The target is a DUF4440 domain-containing protein from Thermosporothrix, and the sequence used here may represent a single domain of it. The binder is a nanobody (VHH) of 116 residues.

Target sequence: MENVATIDEQAIRSLYQQLIDAWNNGDGQAYGAVFTEDASYVDVTGTNTQGRHAISASHQHMFQTFLKGSQLVATITSIRFLRPDVALLHVLGNTLLPGQTELAPDRATMETAIAVKEQGKWLFAALQNTRIMQMPPRQ

Starting binder sequence: QVQLVESGGGLVQPRGSLRLSCAASGFEIEYALLSWYRQAPGKEREMVSTIMADGGSRNYSDSVKGRFTISRDNAKNTVYLHMNSLKPEDTAVYYCNAITPAGSPWGQGTQVTVSS

Folding the sequences together gives this model.
Amino acid sequence: MENVATIDEQAIRSLYQQLIDAWNNGDGQAYGAVFTEDASYVDVTGTNTQGRHAISASHQHMFQTFLKGSQLVATITSIRFLRPDVALLHVLGNTLLPGQTELAPDRATMETAIAVKEQGKWLFAALQNTRIMQMPPRQ
Amino acid sequence: QVQLVESGGGLVQPRGSLRLSCAASGFEIEYALLSWYRQAPGKEREMVSTIMADGGSRNYSDSVKGRFTISRDNAKNTVYLHMNSLKPEDTAVYYCNAITPAGSPWGQGTQVTVSS
């Protein structure tokens, strides 16, 4: 039985879709705009990028270099409201690089995100991306 | 396409030294989490050493602490494992791994054999 999403849940899903659209357009400023001004972004390498402007700049650089033309493929696996104005998300993610039609296991991620509602608007306050490790098969 | 290629393995006497190299292409190691792993025949692959993307933090397994040093040369896009005081139990295929925004490649490995 499918449940009807709440207005806040729908807003959070729309916010994440804005993040996907920004990635797929290679738009670092639009990507950073889904975050709070003082947001914390921890990438798959463990590097913490502080603040919306830094998050925008770092993603713009990646979209112009080794992530150019990539497509983000993501599924929100859970949304849990810790408070009426604070939500915890888990997102299963991957990317398609230019010319690829299949997702590669070595780019798979599990992402944790914290969304906050400020003045009626949901934004991400924190996001941490974890690379799902793929151990090579035994020889 | 991101790639790692290890080199520098070989046959060495106990208490000897080797330097392993891992050359990266398709990404800049400055923006990667880099690790050395090793796998002896019939055993699981185990972490040996890791160096954080910021270049400052390094970790070592207890079995190699004080004997092995991980380092990087960003200009050569290469990470190294300096191995000293080698023991027969260090015999393994050594693998380089990177975690990057564009992927998480493994090298094909380089054999280190510490003879009797």

The site combines a loop bearing target Val44 and Thr45, a hydrophobic patch at Met62 and Phe66, the loop residue Asp106, and a stretch running onward from the strand residue Arg131. The binder engages it mainly through CDR3, while its framework residues Arg45 and Trp106 lie against target Met135 and Pro136. Numbering is sequential along each chain and follows no antibody scheme.

All structures and effects described here are computed, and none has been confirmed by experiment. Every substitution is made in the binder, and each variant is compared with the parent sequence, meaning the best design up to that point.

## Variant 1: A53V and I99Y

Binder Ala53, in CDR2, grazes target Thr45 and Thr47, while Ile99, in CDR3, packs against target Val44 and Arg131. With A53V and I99Y, predicted affinity falls far below that of the parent sequence, which is retained. No reliable pose emerges. A tyrosine ring may be too large for the space isoleucine fills, although the two substitutions cannot be separated.

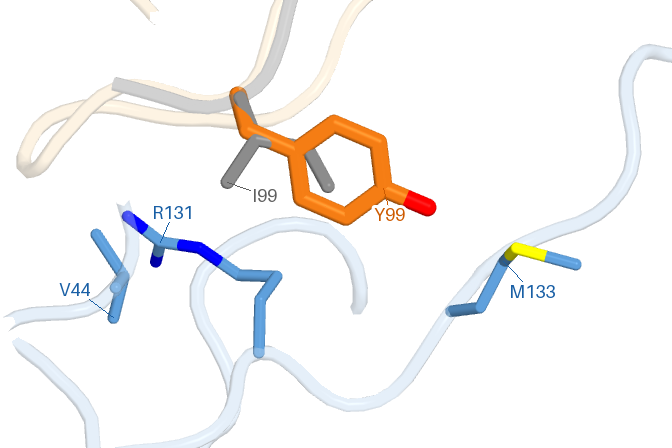
I99Y beside target Val44, Arg131 and Met133, with the old side chain gray, the new one orange and target residues blue. Only one of the repeated predictions is pictured each time, with dashes for its possible hydrogen bonds; only those that persist from model to model count as bonds in the text.

## Variant 2: Y31W and L33I

In CDR1, binder Tyr31 brushes target Thr45 and Leu33 rests against it. Y31W with L33I is a predicted regression and is not kept. Ile33 still packs on that threonine, and Trp31 only skims it and target His61. Meanwhile, the hydrogen bonds from binder Gly103 to target Arg131 and from the binder Ser104 side chain to the target Asp106 backbone disappear, suggesting that changes in CDR1 can unsettle CDR3.

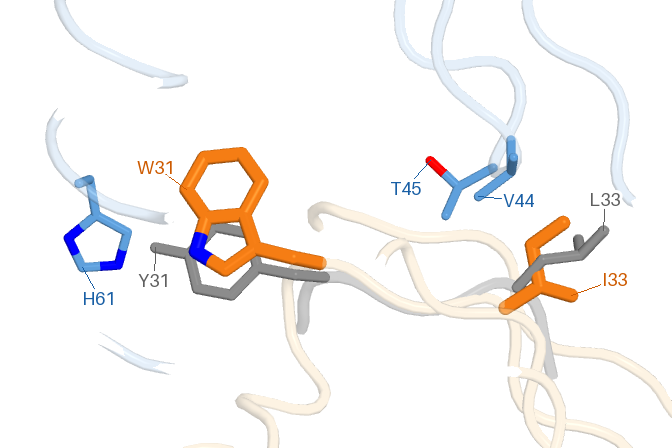
Y31W and L33I with target Val44, Thr45 and His61.

## Variant 3: T100I, A102S and G103Y

Binder Thr100 and Gly103 hydrogen-bond through their backbones to target Arg131, and Ala102 lies at the edge of target Phe66, Leu67 and Arg107. T100I, A102S and G103Y together make predicted binding weaker, so the parent sequence stands. The variant cannot be placed with confidence. Backbone bonds need no particular side chain, but these replacements may alter the loop shape that presents them.

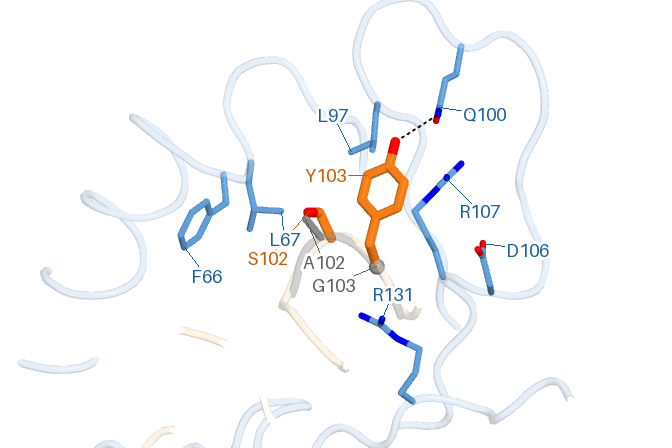
G103Y and A102S near target Phe66, Leu67, Asp106, Arg107 and Arg131.

## Variant 4: P101N, G103K and S104R

Binder Pro101 sits on target Met62 and Phe66, and Gly103 bonds to target Arg131. Binder Ser104 packs against and hydrogen-bonds to that arginine, and also bonds to the target Asp106 backbone through both its main chain and its hydroxyl. The model indicates that P101N, G103K and S104R greatly weaken the interface, and they are discarded. No dependable pose is found. Plausibly, asparagine is too polar for the hydrophobic patch, and the added positive charges are unwelcome together near target Arg131.

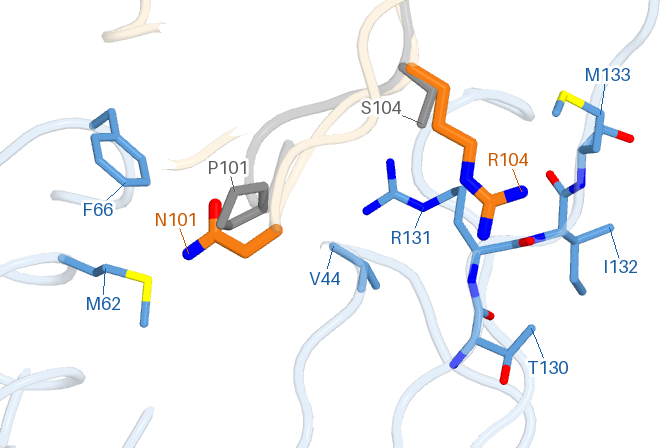
P101N and S104R, overlaid on the parent pose, with target Met62, Phe66, Arg131 and Met133.

## Variant 5: M52S, I99V and T100D

Binder Met52, in CDR2, lightly touches target Thr45 and Gly46; Ile99 packs on target Val44 and Arg131, and the Thr100 backbone bonds to the latter. After M52S, I99V and T100D, the binder is expected to show a large loss in affinity, and the parent sequence remains. The pose is uncertain. Valine is one carbon smaller than isoleucine and may underfill the contact, though the other substitutions could equally be responsible.

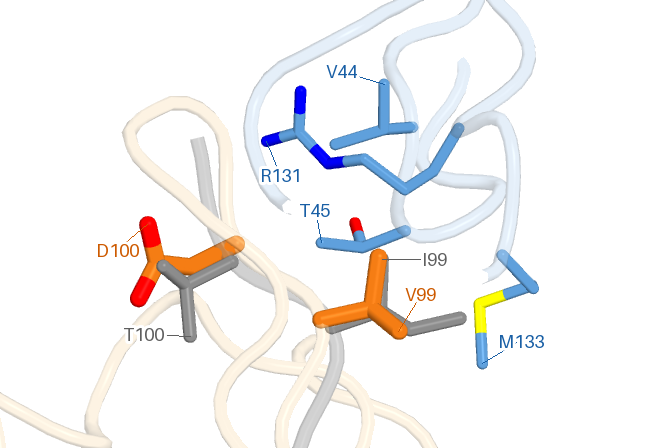
I99V and T100D beside target Val44, Thr45, Arg131 and Met133.

## Variant 6: L33P and S104P

Binder Leu33 contacts target Thr45, and Ser104 links target Asp106 and Arg131. The variant carrying L33P and S104P has sharply decreased predicted affinity and is set aside. It yields no trustworthy pose. Proline restricts the backbone and offers neither an amide hydrogen nor a hydroxyl, so it could distort CDR1 or dismantle the bonding at position 104.

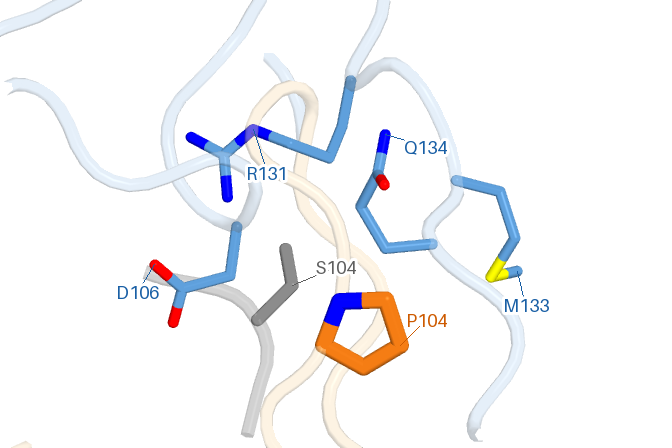
S104P, overlaid on the parent pose, with target Asp106, Arg131, Met133 and Gln134.

## Variant 7: Y31K, A53G and S104N

Binder Tyr31 and Ala53 are marginal neighbors of target Thr45, whereas Ser104 is bonded to target Asp106 and Arg131. Y31K, A53G and S104N amount to a major predicted regression, and none is carried forward. Without a credible pose, contacts offer no explanation. Asparagine can still form hydrogen bonds, so the loss of the aromatic ring at binder position 31 is at least as plausible a cause.

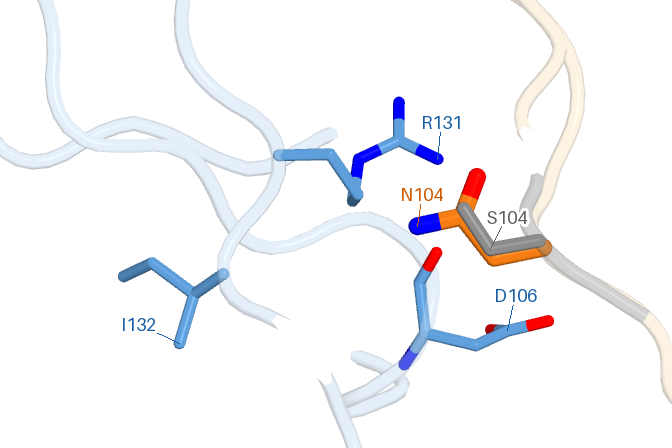
S104N, overlaid on the parent pose, with target Asp106, Arg131 and Ile132.

## Variant 8: Y31T, A102Y and S104Y

Binder Tyr31 skims target Thr45, Ala102 skims target Phe66, Leu67 and Arg107, and Ser104 bridges target Asp106 and Arg131. Y31T, A102Y and S104Y make modelled binding much weaker and are rejected. The binder finds no well-defined placement. Adding two aromatic rings may crowd CDR3, particularly where the small serine lies close to the target backbone.

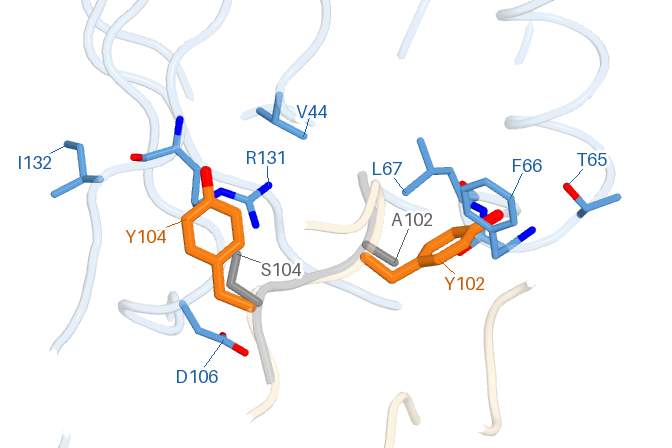
S104Y and A102Y, overlaid on the parent pose, with target Phe66, Leu67, Asp106 and Arg131.

## Variant 9: L33H, T100Y and S104H

Binder Leu33 rests on target Thr45, Thr100 and Ser104 both bond to target Arg131, and Ser104 also holds target Asp106. According to the model, L33H, T100Y and S104H severely weaken the interface, leaving the parent sequence in place. No pose is secure. Each substitution puts a rigid ring at an existing contact, and their combined bulk may be the difficulty.

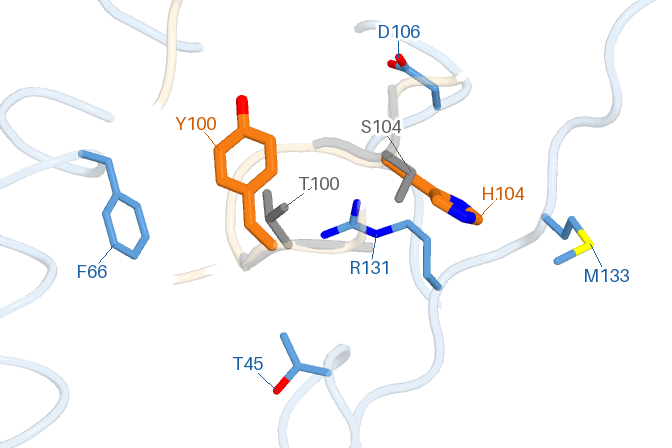
S104H and T100Y near target Thr45, Phe66, Asp106 and Arg131.

## Variant 10: A102H and G103Q

Binder Ala102 has only glancing contact with target Phe66, Leu67 and Arg107, and the Gly103 backbone bonds to target Arg131. After A102H and G103Q, a steep loss in affinity is predicted, and the pair is dropped. The arrangement of the complex is unresolved. Histidine may be too polar or too rigid for this partly hydrophobic neighborhood, but its effect is not isolated.

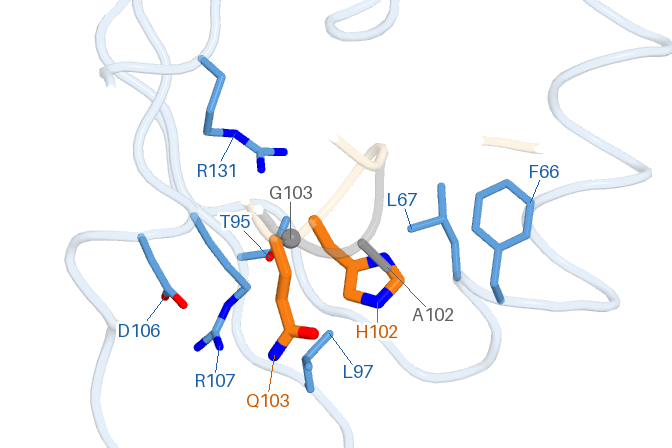
A102H and G103Q among target Phe66, Leu67, Leu97, Arg107 and Arg131.

## Variant 11: A53L, T100E and G103R

Binder Ala53 grazes target Thr45 and Thr47, and Thr100 and Gly103 make backbone bonds to target Arg131. With A53L, T100E and G103R, predicted affinity roughly matches that of the parent sequence, which is kept. Binder Leu53 packs on target Thr45 and Arg103 on target Leu97. Both backbone bonds survive, and binder Pro101 adds another to the same arginine. Positions 100 and 103 thus appear able to accept long charged side chains, although the added contacts bring no net benefit.

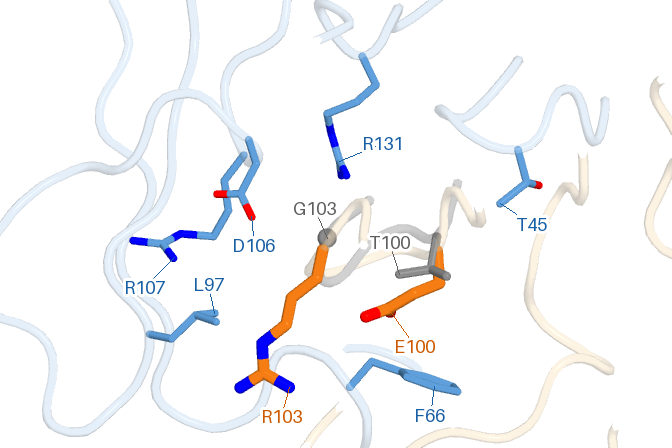
T100E and G103R with target Leu97, Asp106, Arg107 and Arg131.

## Variant 12: A53W and G103H

Binder Ala53 sits at the fringe of target Thr45 and Thr47, and Gly103 bonds to target Arg131. A53W with G103H represents a computed regression and is not adopted. Binder Trp53 packs against and hydrogen-bonds to target Thr47, while the His103 backbone keeps its bond to target Arg131 and Pro101 gains one. However, binder Ser104 loses its main-chain bond with the target Asp106 backbone, which may outweigh these gains.

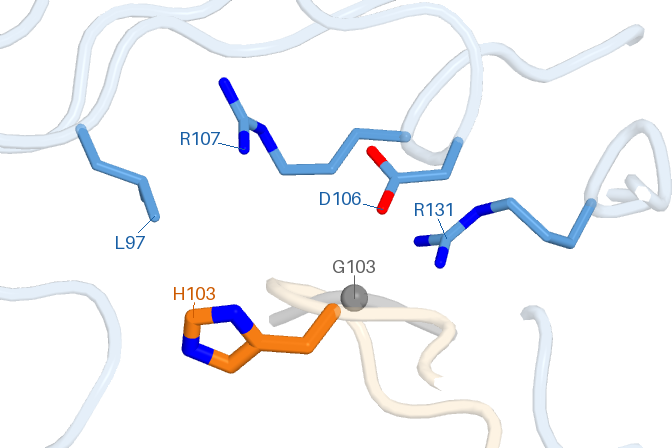
G103H near target Leu97, Asp106, Arg107 and Arg131.

## Variant 13: A32H and P101H

Binder Ala32, in CDR1, just reaches target Thr45, and Pro101 lies against target Met62 and Phe66. A32H and P101H make predicted binding far weaker, so the parent sequence is unchanged. No convincing pose results. The polar imidazole may suit the hydrophobic patch poorly, or histidine may not fit where the small alanine sits.

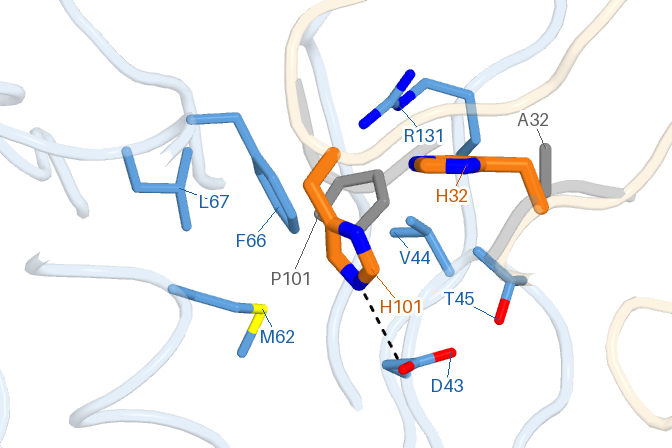
P101H and A32H with target Val44, Thr45, Met62 and Phe66.

## Variant 14: P101W and P105K

Binder Pro101 contacts target Met62 and Phe66, while Pro105, also in CDR3, brushes target Asp106. The model suggests that P101W and P105K weaken the interface, and neither is retained. The pose is again unreliable. Tryptophan has suitable hydrophobic character but may be too large, and removing both prolines could loosen the loop.

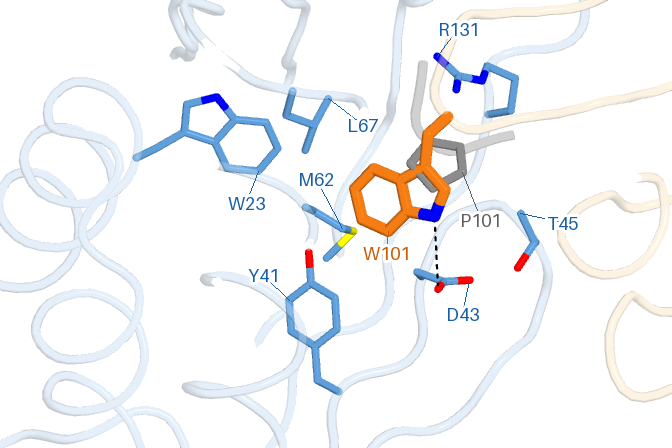
P101W among target Trp23, Asp43, Thr45, Met62 and Leu67.

## Variant 15: A53N, G103T and S104D

Binder Ala53 lightly contacts target Thr45 and Thr47, Gly103 bonds to target Arg131, and Ser104 ties that arginine to target Asp106. After A53N, G103T and S104D, the expected loss in affinity is large, and the variant is abandoned. No firm pose is obtained. Aspartate at binder position 104 could be repelled by target Asp106, and branched threonine may resist the backbone shape adopted by glycine.

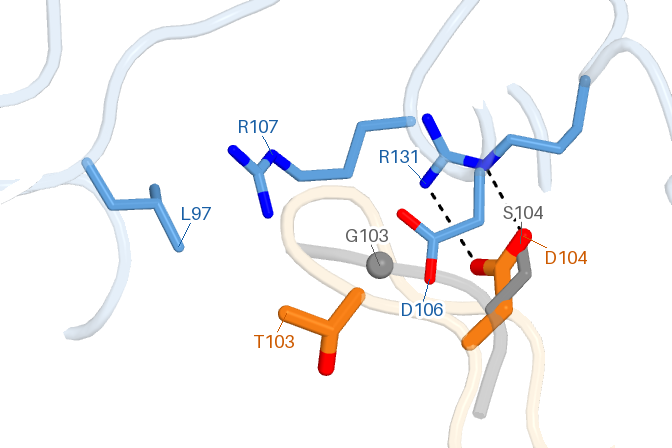
S104D and G103T beside target Asp106, Arg107 and Arg131.

## Variant 16: A53G, G103D and P105Y

Binder Ala53 skims target Thr45 and Thr47, Gly103 bonds to target Arg131, and Pro105 skims target Asp106. The variant with A53G, G103D and P105Y is about level with the parent sequence in predicted affinity and does not replace it. Binder Gly53 remains peripheral, and Tyr105 makes no lasting contact. Binder Asp103 keeps the backbone bond and forms a salt bridge with target Arg107, but approaches the like-charged target Asp106. Binder Ser104 also loses its main-chain bond to that aspartate and its packing on target Arg131, so gains and losses probably cancel.

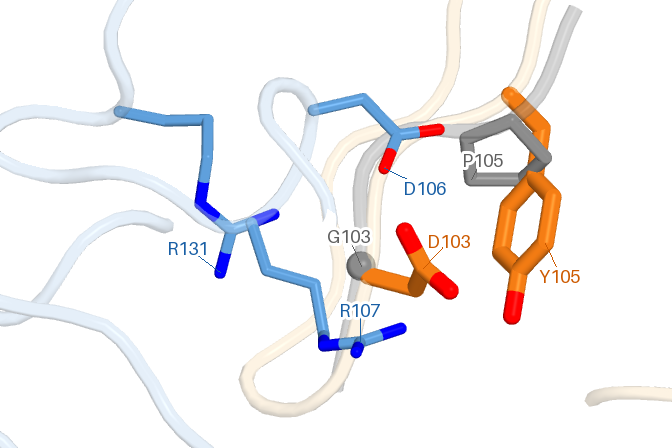
G103D and P105Y with target Asp106, Arg107 and Arg131.

## Variant 17: P101Y and S104N

Binder Pro101 packs on target Met62 and Phe66, and Ser104 bonds to target Asp106 and Arg131. P101Y with S104N is a predicted improvement and becomes the parent sequence. Binder Tyr101 packs on target Phe66 and Leu67. Binder Asn104 hydrogen-bonds to target Arg131 and, through its backbone, to Asp106, while packing on target Arg131 and Met133. Elsewhere, binder Tyr31 gains a hydrogen bond to target His61, and framework Glu44 a salt bridge with target Arg138.

The tyrosine ring probably complements the hydrophobic patch, while asparagine preserves the polar role of serine. Neither can be credited alone, but the presence of S104N here suggests that its effect in variant 7 depended on, or was masked by, the accompanying substitutions.

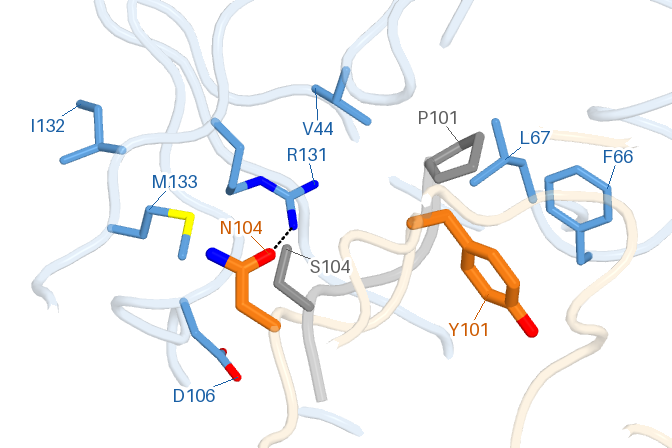
P101Y and S104N with target Phe66, Leu67, Asp106, Arg131 and Met133.

## Variant 18: M52N, D54V and A102L

In the new parent sequence, binder Met52 packs on target Gly46, Asp54 in CDR2 has no persistent contact, and Ala102 grazes target Leu97 and Arg107. M52N, D54V and A102L make predicted binding stronger and are carried forward. Neither binder Asn52 nor Val54 steadily touches the target, but Leu102 packs against target Leu97. Binder Tyr101 gains packing on target Val44 and Thr45, and Asn104 gains a main-chain bond with the target Asp106 backbone. The leucine pairing may seat CDR3 more closely, although an indirect contribution from CDR2 cannot be excluded.

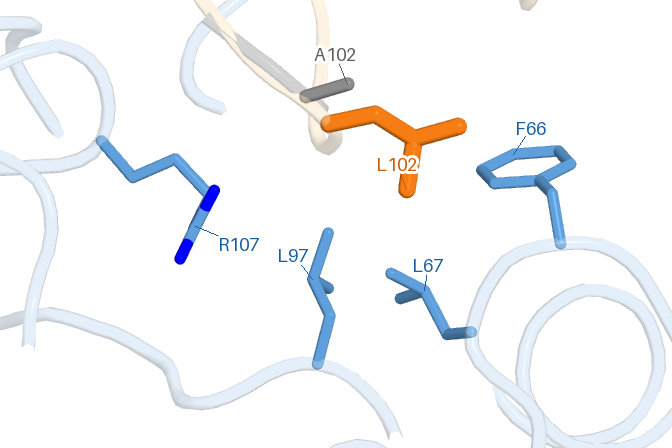
A102L among target Phe66, Leu67, Leu97 and Arg107.

## The resulting design

Variant 18 is the best design overall, differing from the start by M52N, D54V, P101Y, A102L and S104N. Its predicted binding is far better than that of the starting binder, though the modelled interface is only moderately confident.

Final binder sequence: QVQLVESGGGLVQPRGSLRLSCAASGFEIEYALLSWYRQAPGKEREMVSTINAVGGSRNYSDSVKGRFTISRDNAKNTVYLHMNSLKPEDTAVYYCNAITYLGNPWGQGTQVTVSS

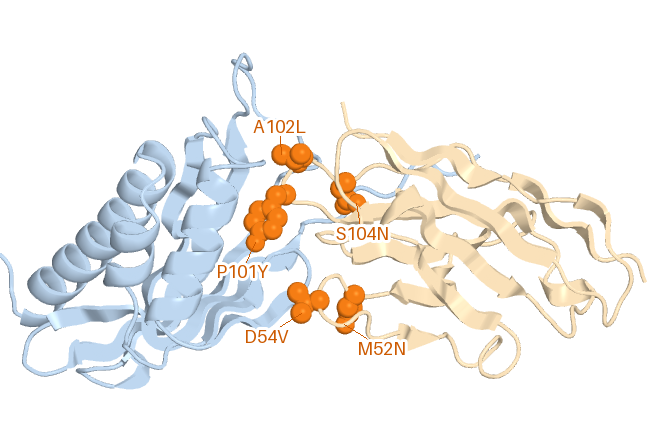
The whole final complex, with the target pale blue, the binder pale orange and side chains that differ from the start as orange spheres.

The predictions favor an interface carried by binder positions 99 to 104. Isoleucine at 99 supplies aliphatic packing on target Val44 and Arg131. Tyrosine at 101 contacts target Trp23, Val44, Thr45, Met62, Phe66 and Leu67 and both packs on and hydrogen-bonds to Asp43, suggesting a pocket suited to an aromatic ring with a polar tip. Leucine at 102 provides a hydrophobic partner for target Leu97. Positions 100 and 103 bond to target Arg131 through the backbone, and no variant replacing their threonine or glycine improves the prediction. Position 104 favors a small, neutral, polar residue that maintains the main-chain pairing with target Asp106.

Around this core, the predictions support keeping binder Tyr31 against target Phe66, Leu33 against target Thr45, Glu44 paired with target Arg138, and Arg45 and Trp106 against target Met135 and Pro136. They disfavor variants with proline, a ring or a charge at binder position 104, with asparagine, histidine or tryptophan at 101, or with Ile99 replaced, although each of these is tested only alongside other substitutions. New peripheral contacts appear to offer little when they come at the expense of CDR3 bonding to target Asp106 and Arg131.